# Editing a minibinder against a melon squalene cyclase domain protein

The target was the squalene cyclase C-terminal domain-containing protein from Cucumis melo.

Target sequence: MTKIRYVECTSSAIQALVLFKKLFPSHRRKEIENFIEKAVNFIKRMQKEDGSWYGNWGICHIYATFFAVKGLVAAGYTYDNCFQISKAVEFLLKIQCEDGGWGESHISCSKKVHTHLPHNASNLVQTSFALMALIHSQQEKRDPTPLHRAAKLLINSQLEDGDYPQQTQKVGEVF

Starting binder: MDDDDDDDFDIKIVRLLFDILESVEDFDDEMAKEVKAAIKDFLSRYVKVNGMTFEELKERVSR

A model of the two together, with the target as the first chain:
């Protein structure tokens, strides 16, 4: 018996089940559809008042919000038909830094509320997660400016070094 | 108190995903590879957050 359910695990399960359903639409269909429905309802229930989700890793809200949005979108929900996605987008846009990135302190986990990095610094890995969440929500259809600002920050960071900083090493796995 | 079945939800979904992984083992097209990767990603996250090994998880969902 598990004692803990996590948004990131639930989202990954939704994504796997949706992909399997496309490959074998008749195999255990009712069981799969029931699990997807329950998983979606769990993600919806866990959304905080500010539109974010809480996660267990030291960078909690941005990471968990990305997975929640990705899971809801995988299940077929959109910005226009899902209140939770629109609230998540509102959260992410509200906390975007002046430089176009995102930066959440690990203190957010103990405080259970999003807390910026010192000096409103951006973190490139967290910026990538937030950018991906906005892309999954099709933010470019509403206003592409936040996406362009984040992409410019990422590009400029690579050009200065010739390489991305260490913080971006895991971006490809969450795709 | 019908909602207390939430603990059973995790075990049922983990068991389902193991069954799916076995069912697609013989398929190697693009979609089957995506399914396998998505399931492996879930299982990796699940064991990490629960502080267990794949062997321990496999034992718990087996009957």
């Amino acid at each position: 018996m598990t004692k803990i359910r996590y948004v990131e695990c639930t989202s990954s399960a939704i994504q796997a089940l949706v992909l399997f359903k496309k490959l074998f639409p008749s195999h255990r269909r009712k069981e799969i559809e029931n699990f997807i429905e329950k998983a979606v309802n769990f993600i919806k229930r866990m959304q905080k008042e500010d539109g974010s989700w809480y996660g267990n890793w030291g960078i909690c809200h941005i990471y968990a919000t990305f997975f929640a949005v990705k899971g809801l979108v995988a299940a077929g929900y959109t910005y226009d038909n899902c209140f939770q996605i629109s609230k998540a987008v509102e959260f992410l846009l509200k906390i975007q830094c002046e430089d176009g990135g995102w930066g959440e302190s690990h203190i957010s986990c103990s405080k259970k509320v999003h807390t910026h990095l010192p000096h409103n610094a951006s973190n490139l890995v967290q910026t990538s997660f937030a950018l991906m969440a906005l892309i999954h929500s099709q933010q470019e259809k509403r206003d592409p400016t936040p996406l362009h600002r984040a992409a410019k920050l990422l590009i400029n960071s690579q050009l200065e070094d010739g390489d991305y900083p260490q913080q971006t090493q895991k971006v490809g796995e969450v795709f | 108190m019908d909602d207390d079945d939430d603990d059973d939800f995790d075990i049922k979904i983990v068991r389902l995903l193991f069954d799916i992984l076995e069912s697609v083992e013989d398929f190697d097209d693009e979609m089957a590879k995506e399914v396998k990767a998505a399931i492996k990603d879930f299982l990796s996250r699940y064991v990490k957050v629960n502080g267990m090994t794949f062997e321990e998880l496999k034992e718990r969902v087996s009957r």

All structures and binding changes here were predicted by a computational model, not measured.

## Step 1: leucine 16 to arginine, asparagine 50 to leucine

With Arg16 and Leu50, predicted binding went down. The binder's first-helix Leu16 had rested against target Leu17, Arg28 and Phe35, while second-helix Asn50 only grazed target Thr2. The variant had no reliable placement. A positive charge beside Arg28 may have hurt, though neither edit was tested alone.

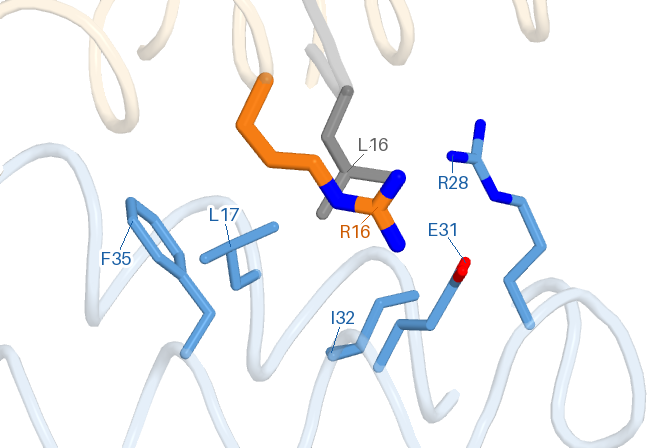
Leucine 16 to arginine near target Leu17, Arg28 and Phe35, with the old side chain gray, the new one orange and target residues blue. Here and below, any dashes link polar atoms that lie close in one sampled model; the discussion ignores those that don't recur across predictions.

## Step 2: isoleucine 20 to alanine

Modelled binding with Ala20 improved greatly, making this the current lead. Both side chains met target Phe20, but the surrounding contacts changed. Binder Leu16 traded target Phe35 for Ile32, Asp19 hydrogen-bonded to target His27, and Ser23 reached Phe20, while Lys12 and Phe42 lost some packing. Isoleucine, branched close to the backbone, may have kept the first helix from settling.

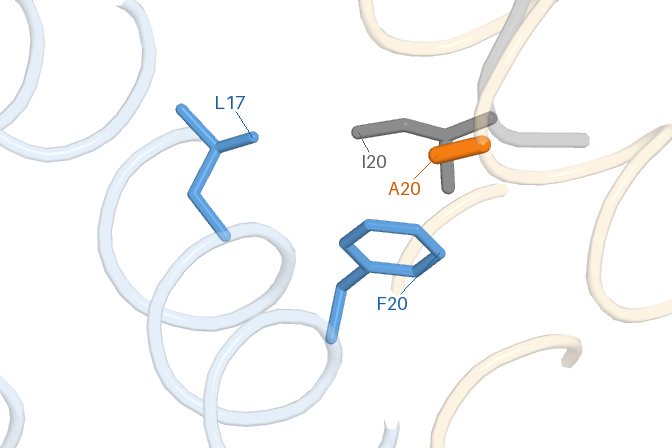
Isoleucine 20 to alanine beside target Leu17 and Phe20.

## Step 3: valine 35 to threonine

Adding Thr35 was expected to make binding tighter, and it was kept. On the second helix, valine had touched target Leu19, Phe20 and Leu23, and threonine retained Leu19 and Phe20. It has a similar shape with an added hydroxyl, but the contacts did not explain the gain.

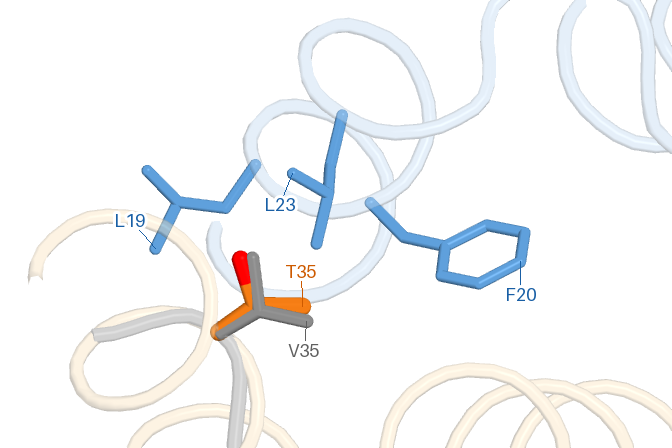
Valine 35 to threonine beside target Leu19, Phe20 and Leu23.

## Step 4: aspartate 19 to glutamate, tyrosine 46 to aspartate, valine 49 to glycine

With Glu19, Asp46 and Gly49, computed binding fell sharply, leaving no trustworthy complex. Binder Asp19 had bonded to target His27 and Arg28, Tyr46 had covered target Ile4, and Val49 had met target Tyr6 and Cys9. Lost packing or altered polar geometry could each have contributed.

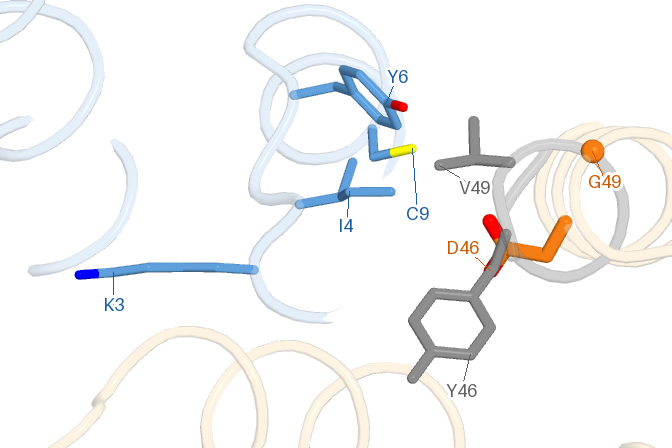
Valine 49 to glycine and tyrosine 46 to aspartate near target Ile4, Tyr6 and Cys9.

## Step 5: aspartate 10 to glutamate, alanine 38 to asparagine, arginine 45 to histidine

Predicted binding with Glu10, Asn38 and His45 worsened greatly. Binder Asp10 had hydrogen-bonded to the backbone of target Lys3 and Ile4, Ala38 had faced target Ala16, and Arg45 had lain against target Phe67. The new arrangement was uncertain, and no single edit could be blamed.

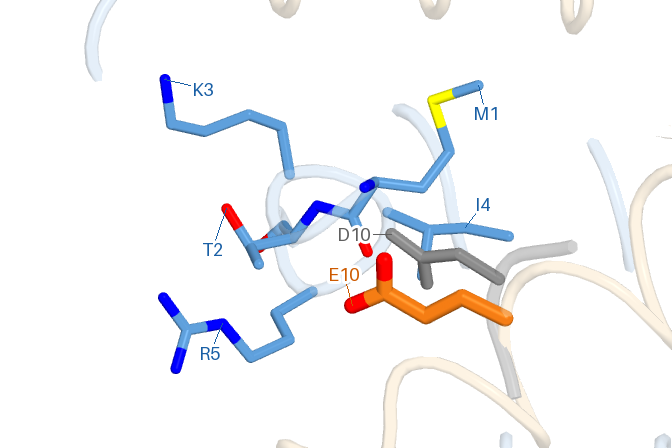
Aspartate 10 to glutamate beside target Lys3 and Ile4.

## Step 6: alanine 38 to methionine

Adding Met38 was expected to make binding much weaker, and the model could not place the binder reliably. Binder Ala38 had sat against target Ala16. Two facing methyl groups let helices approach closely, so there was probably no room for methionine, or for the earlier asparagine.

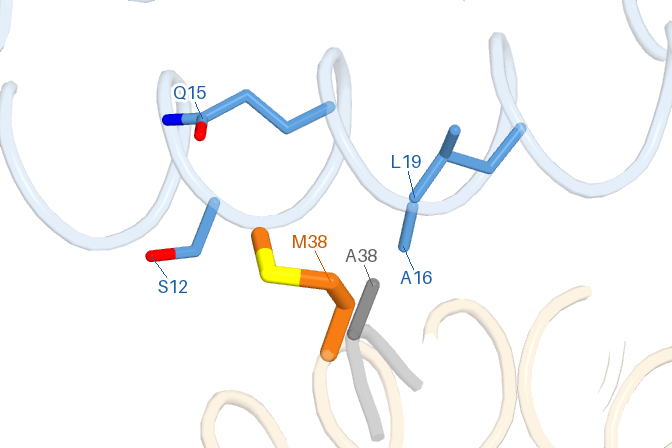
Alanine 38 to methionine near target Ala16 and Leu19.

## Step 7: isoleucine 13 to valine, alanine 38 to methionine, phenylalanine 42 to methionine

With Val13, Met38 and Met42, modelled binding dropped steeply, with no dependable fit. Binder Ile13 had touched target Ile4, Leu17 and Phe35, and Phe42 had covered target Ile4, Ser12 and Ala13. Met38 alone had produced such a drop, so little was learned about its companions.

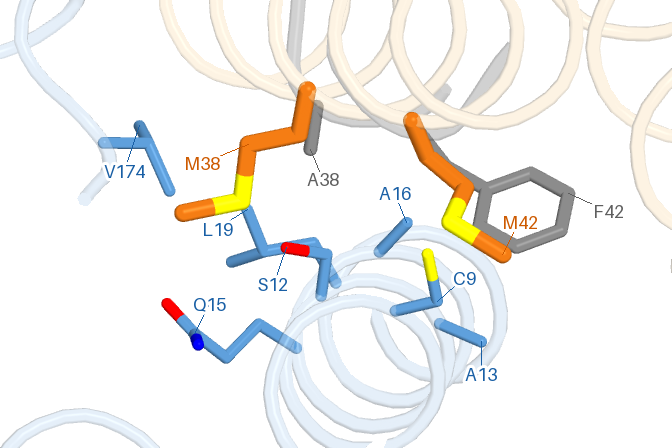
Phenylalanine 42 and alanine 38, each to methionine, near target Ser12, Ala13 and Ala16.

## Step 8: aspartate 6 to tryptophan, leucine 16 to threonine, alanine 32 to tryptophan

Computed binding with Trp6, Thr16 and Trp32 worsened greatly. Binder Asp6 had formed a salt bridge with target Arg5, Leu16 had nestled among target Leu17, Arg28, Ile32 and Phe35, and Ala32 had brushed target Leu23. No convincing complex emerged. Threonine may have underfilled leucine's site, or the tryptophans may have interfered.

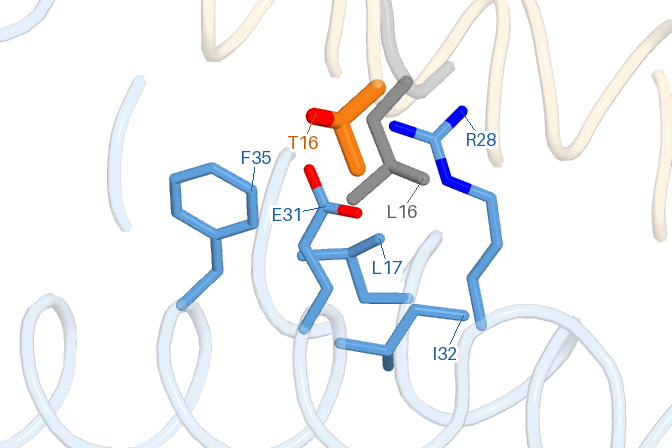
Leucine 16 to threonine, laid onto the earlier design's pose, near target Leu17, Ile32 and Phe35.

## Step 9: isoleucine 13 to leucine, glutamate 25 to lysine

Adding Leu13 and Lys25 was predicted to tighten binding, and both joined the current lead. Leucine kept isoleucine's partners, target Ile4, Leu17 and Phe35, while binder position 25 had no lasting contact either way. Leucine's preference for helices or the charge reversal might have helped, but the contacts did not say.

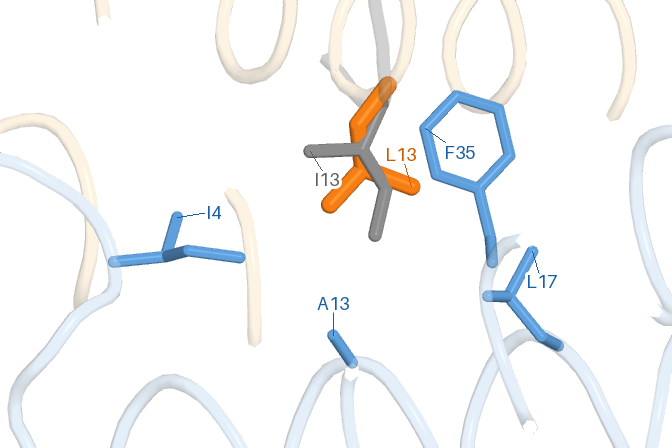
Isoleucine 13 to leucine among target Ile4, Leu17 and Phe35.

## Step 10: leucine 16 to tryptophan

With Trp16, predicted binding went down. The ring kept leucine's contacts with target Arg28, Ile32 and Phe35 and added Leu17 and Phe20. However, binder Asp19 lost its hydrogen bond to His27 and salt bridge to Arg28, and Ser23 left Phe20. The extra bulk seemed to cost more than it gained.

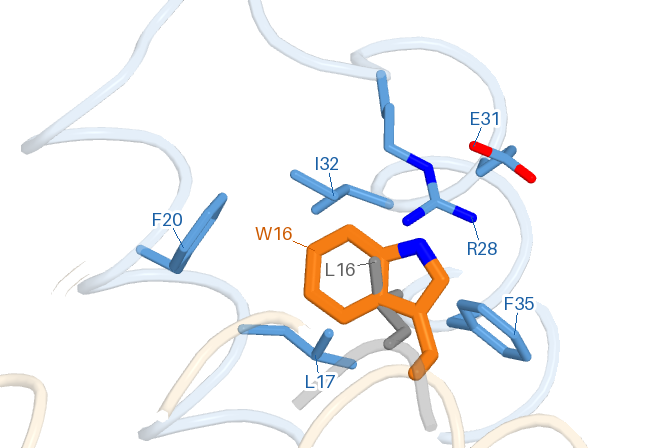
Leucine 16 to tryptophan among target Phe20, Arg28, Ile32 and Phe35.

## Step 11: serine 23 to tryptophan, phenylalanine 42 to glutamine

Modelled binding with Trp23 and Gln42 worsened. Trp23 reached beyond target Phe20 to Phe24 and His27. Gln42 hydrogen-bonded to target Ser12 and the backbone of Cys9, but lost phenylalanine's contact with Ile4. The binder shifted, and its Arg45 left target Phe67. The new polar bonds may have been a poor trade for aromatic packing, though tryptophan could also have been responsible.

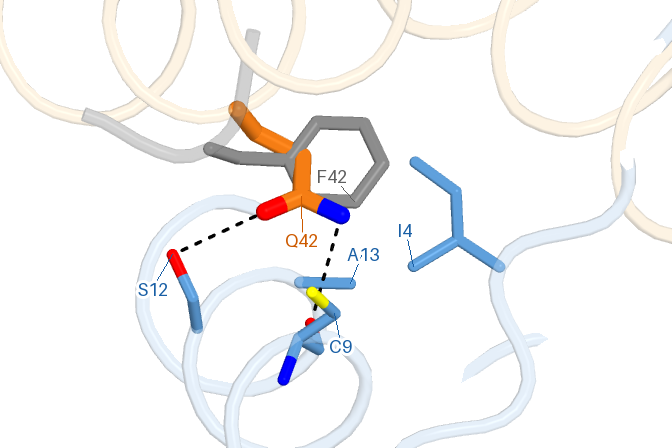
Phenylalanine 42 to glutamine near target Cys9, Ser12 and Ala13.

## Step 12: aspartate 7 to serine, lysine 48 to arginine

Adding Ser7 and Arg48 was expected to make little difference to binding, so the current lead stood. Binder Asp7 had only skimmed target Met1, and neither Lys48 nor the new residues held a contact. Both positions appeared peripheral.

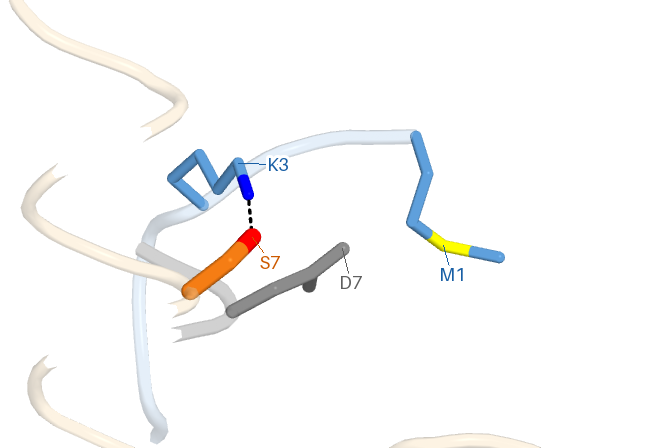
Aspartate 7 to serine near target Met1 and Lys3.

## Step 13: phenylalanine 9 to tyrosine, leucine 17 to methionine, valine 49 to serine

With Tyr9, Met17 and Ser49, computed binding went up, and all were carried forward. Tyr9 stayed on target Phe35 and Lys38 while exchanging Ile4 for Arg5. Met17 extended beyond target Leu17 to Ala13 and Ala16, perhaps because its flexible chain could follow that helix. Ser49 kept target Tyr6 but released Cys9, which binder Tyr46 picked up. The gain came despite the loss of binder Asp6's salt bridge, and could not be assigned to one edit.

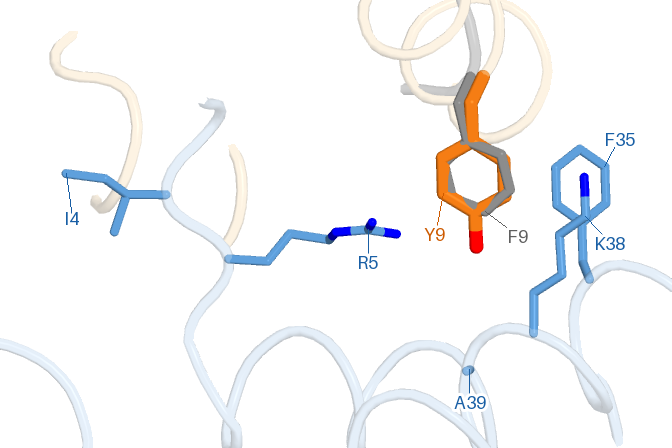
Phenylalanine 9 to tyrosine near target Arg5, Phe35 and Lys38.

## Step 14: aspartate 7 to threonine

Predicted binding with Thr7 held, and the edit was not kept. Aspartate's contact with target Met1 disappeared, as did binder Tyr46's with Cys9, suggesting neither was essential.

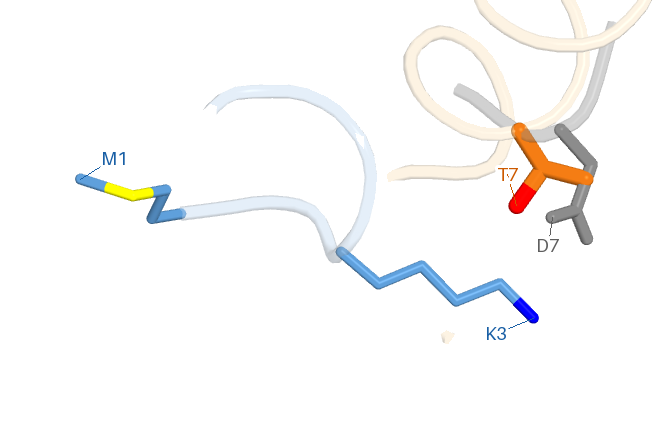
Aspartate 7 to threonine near target Met1 and Lys3.

## Step 15: serine 23 to isoleucine

Adding Ile23 was expected to leave binding about the same, so serine stayed. Isoleucine spread from target Phe20 onto Phe24 and His27. A hydrophobic side chain should suit those rings, but the wider contact brought no clear benefit.

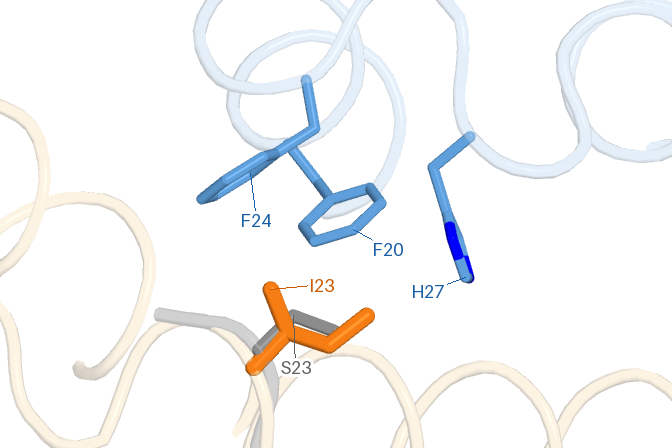
Serine 23 to isoleucine beside target Phe20, Phe24 and His27.

## Step 16: aspartate 7 to threonine, aspartate 10 to glutamate, serine 23 to isoleucine

With Thr7, Glu10 and Ile23, modelled binding stayed put, as did the current lead. Thr7 left target Met1, and Ile23 again covered the aromatic patch. Asp10 had only grazed target Lys3, whereas the longer Glu10 hydrogen-bonded to the backbone of target Ile4. Binder Asp41 and Phe42 lost their hydrogen bonds to target Ser12, possibly offsetting that gain.

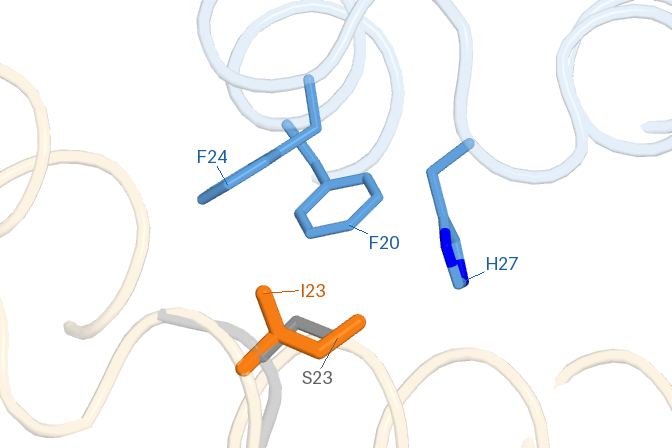
Serine 23 to isoleucine beside target Phe20, Phe24 and His27.

## Step 17: aspartate 3 to alanine, aspartate 6 to valine, alanine 20 to leucine

Computed binding with Ala3, Val6 and Leu20 held, and none was kept. The first two gave up contacts with target Met1 and Lys3. Leu20 retained target Phe20 and added Ile32, while binder Leu16 lost Leu17 and Ile32 and Asp19 lost His27. Since leucine was tolerated here, isoleucine's earlier drawback was probably shape more than size.

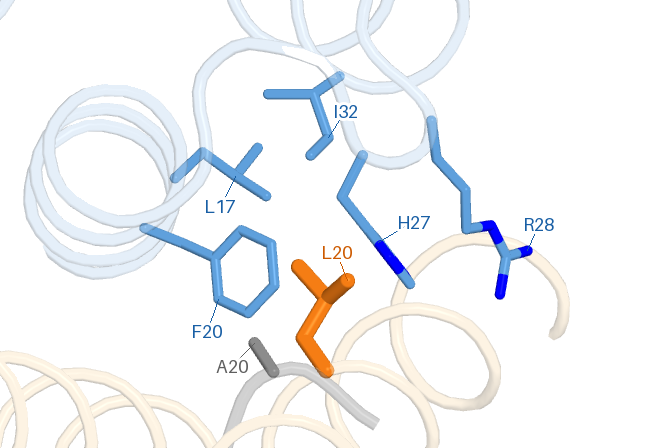
Alanine 20 to leucine near target Phe20 and Ile32.

## What this target wants from a binder

The best design came from step 13, with far better predicted binding than the start and a confidently modelled interface.

Final binder: MDDDDDDDYDIKLVRLMFDALESVKDFDDEMAKETKAAIKDFLSRYVKSNGMTFEELKERVSR

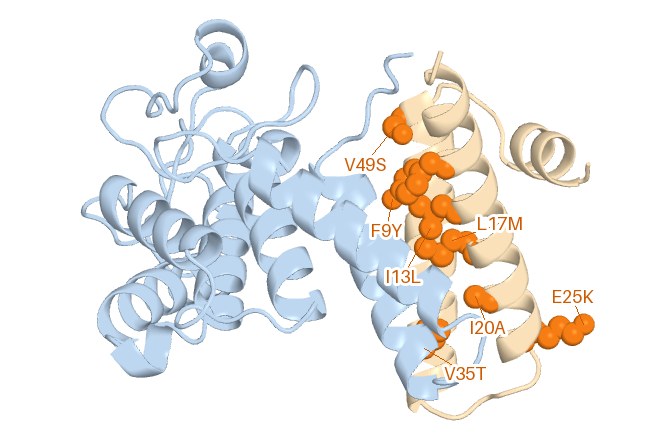
The final complex, with the target pale blue, the binder pale orange and side chains that differ from the start as orange spheres.

The predictions favored a largely hydrophobic face across both helices. On the first, that meant an aromatic at 9 and leucines at 13 and 16 around target Phe35, methionine at 17 against target Ala13, Ala16 and Leu17, and alanine rather than isoleucine at 20 against target Phe20. Binder Asp19 supplied a short acid for target His27 and Arg28, while Val24 and Phe27 covered target Phe24.

On the second helix, the predictions favored threonine over valine at 35, beside target Leu19 and Phe20, and a small alanine at 38, opposite target Ala16. Binder Asp41 and Phe42 met target Ser12, and Arg45 paired with target Glu8, though their individual importance was untested.

The clearest things to avoid were bulk at binder positions 38 and 16, and isoleucine at 20. Edits at position 7 and extra packing at 23 made little predicted difference.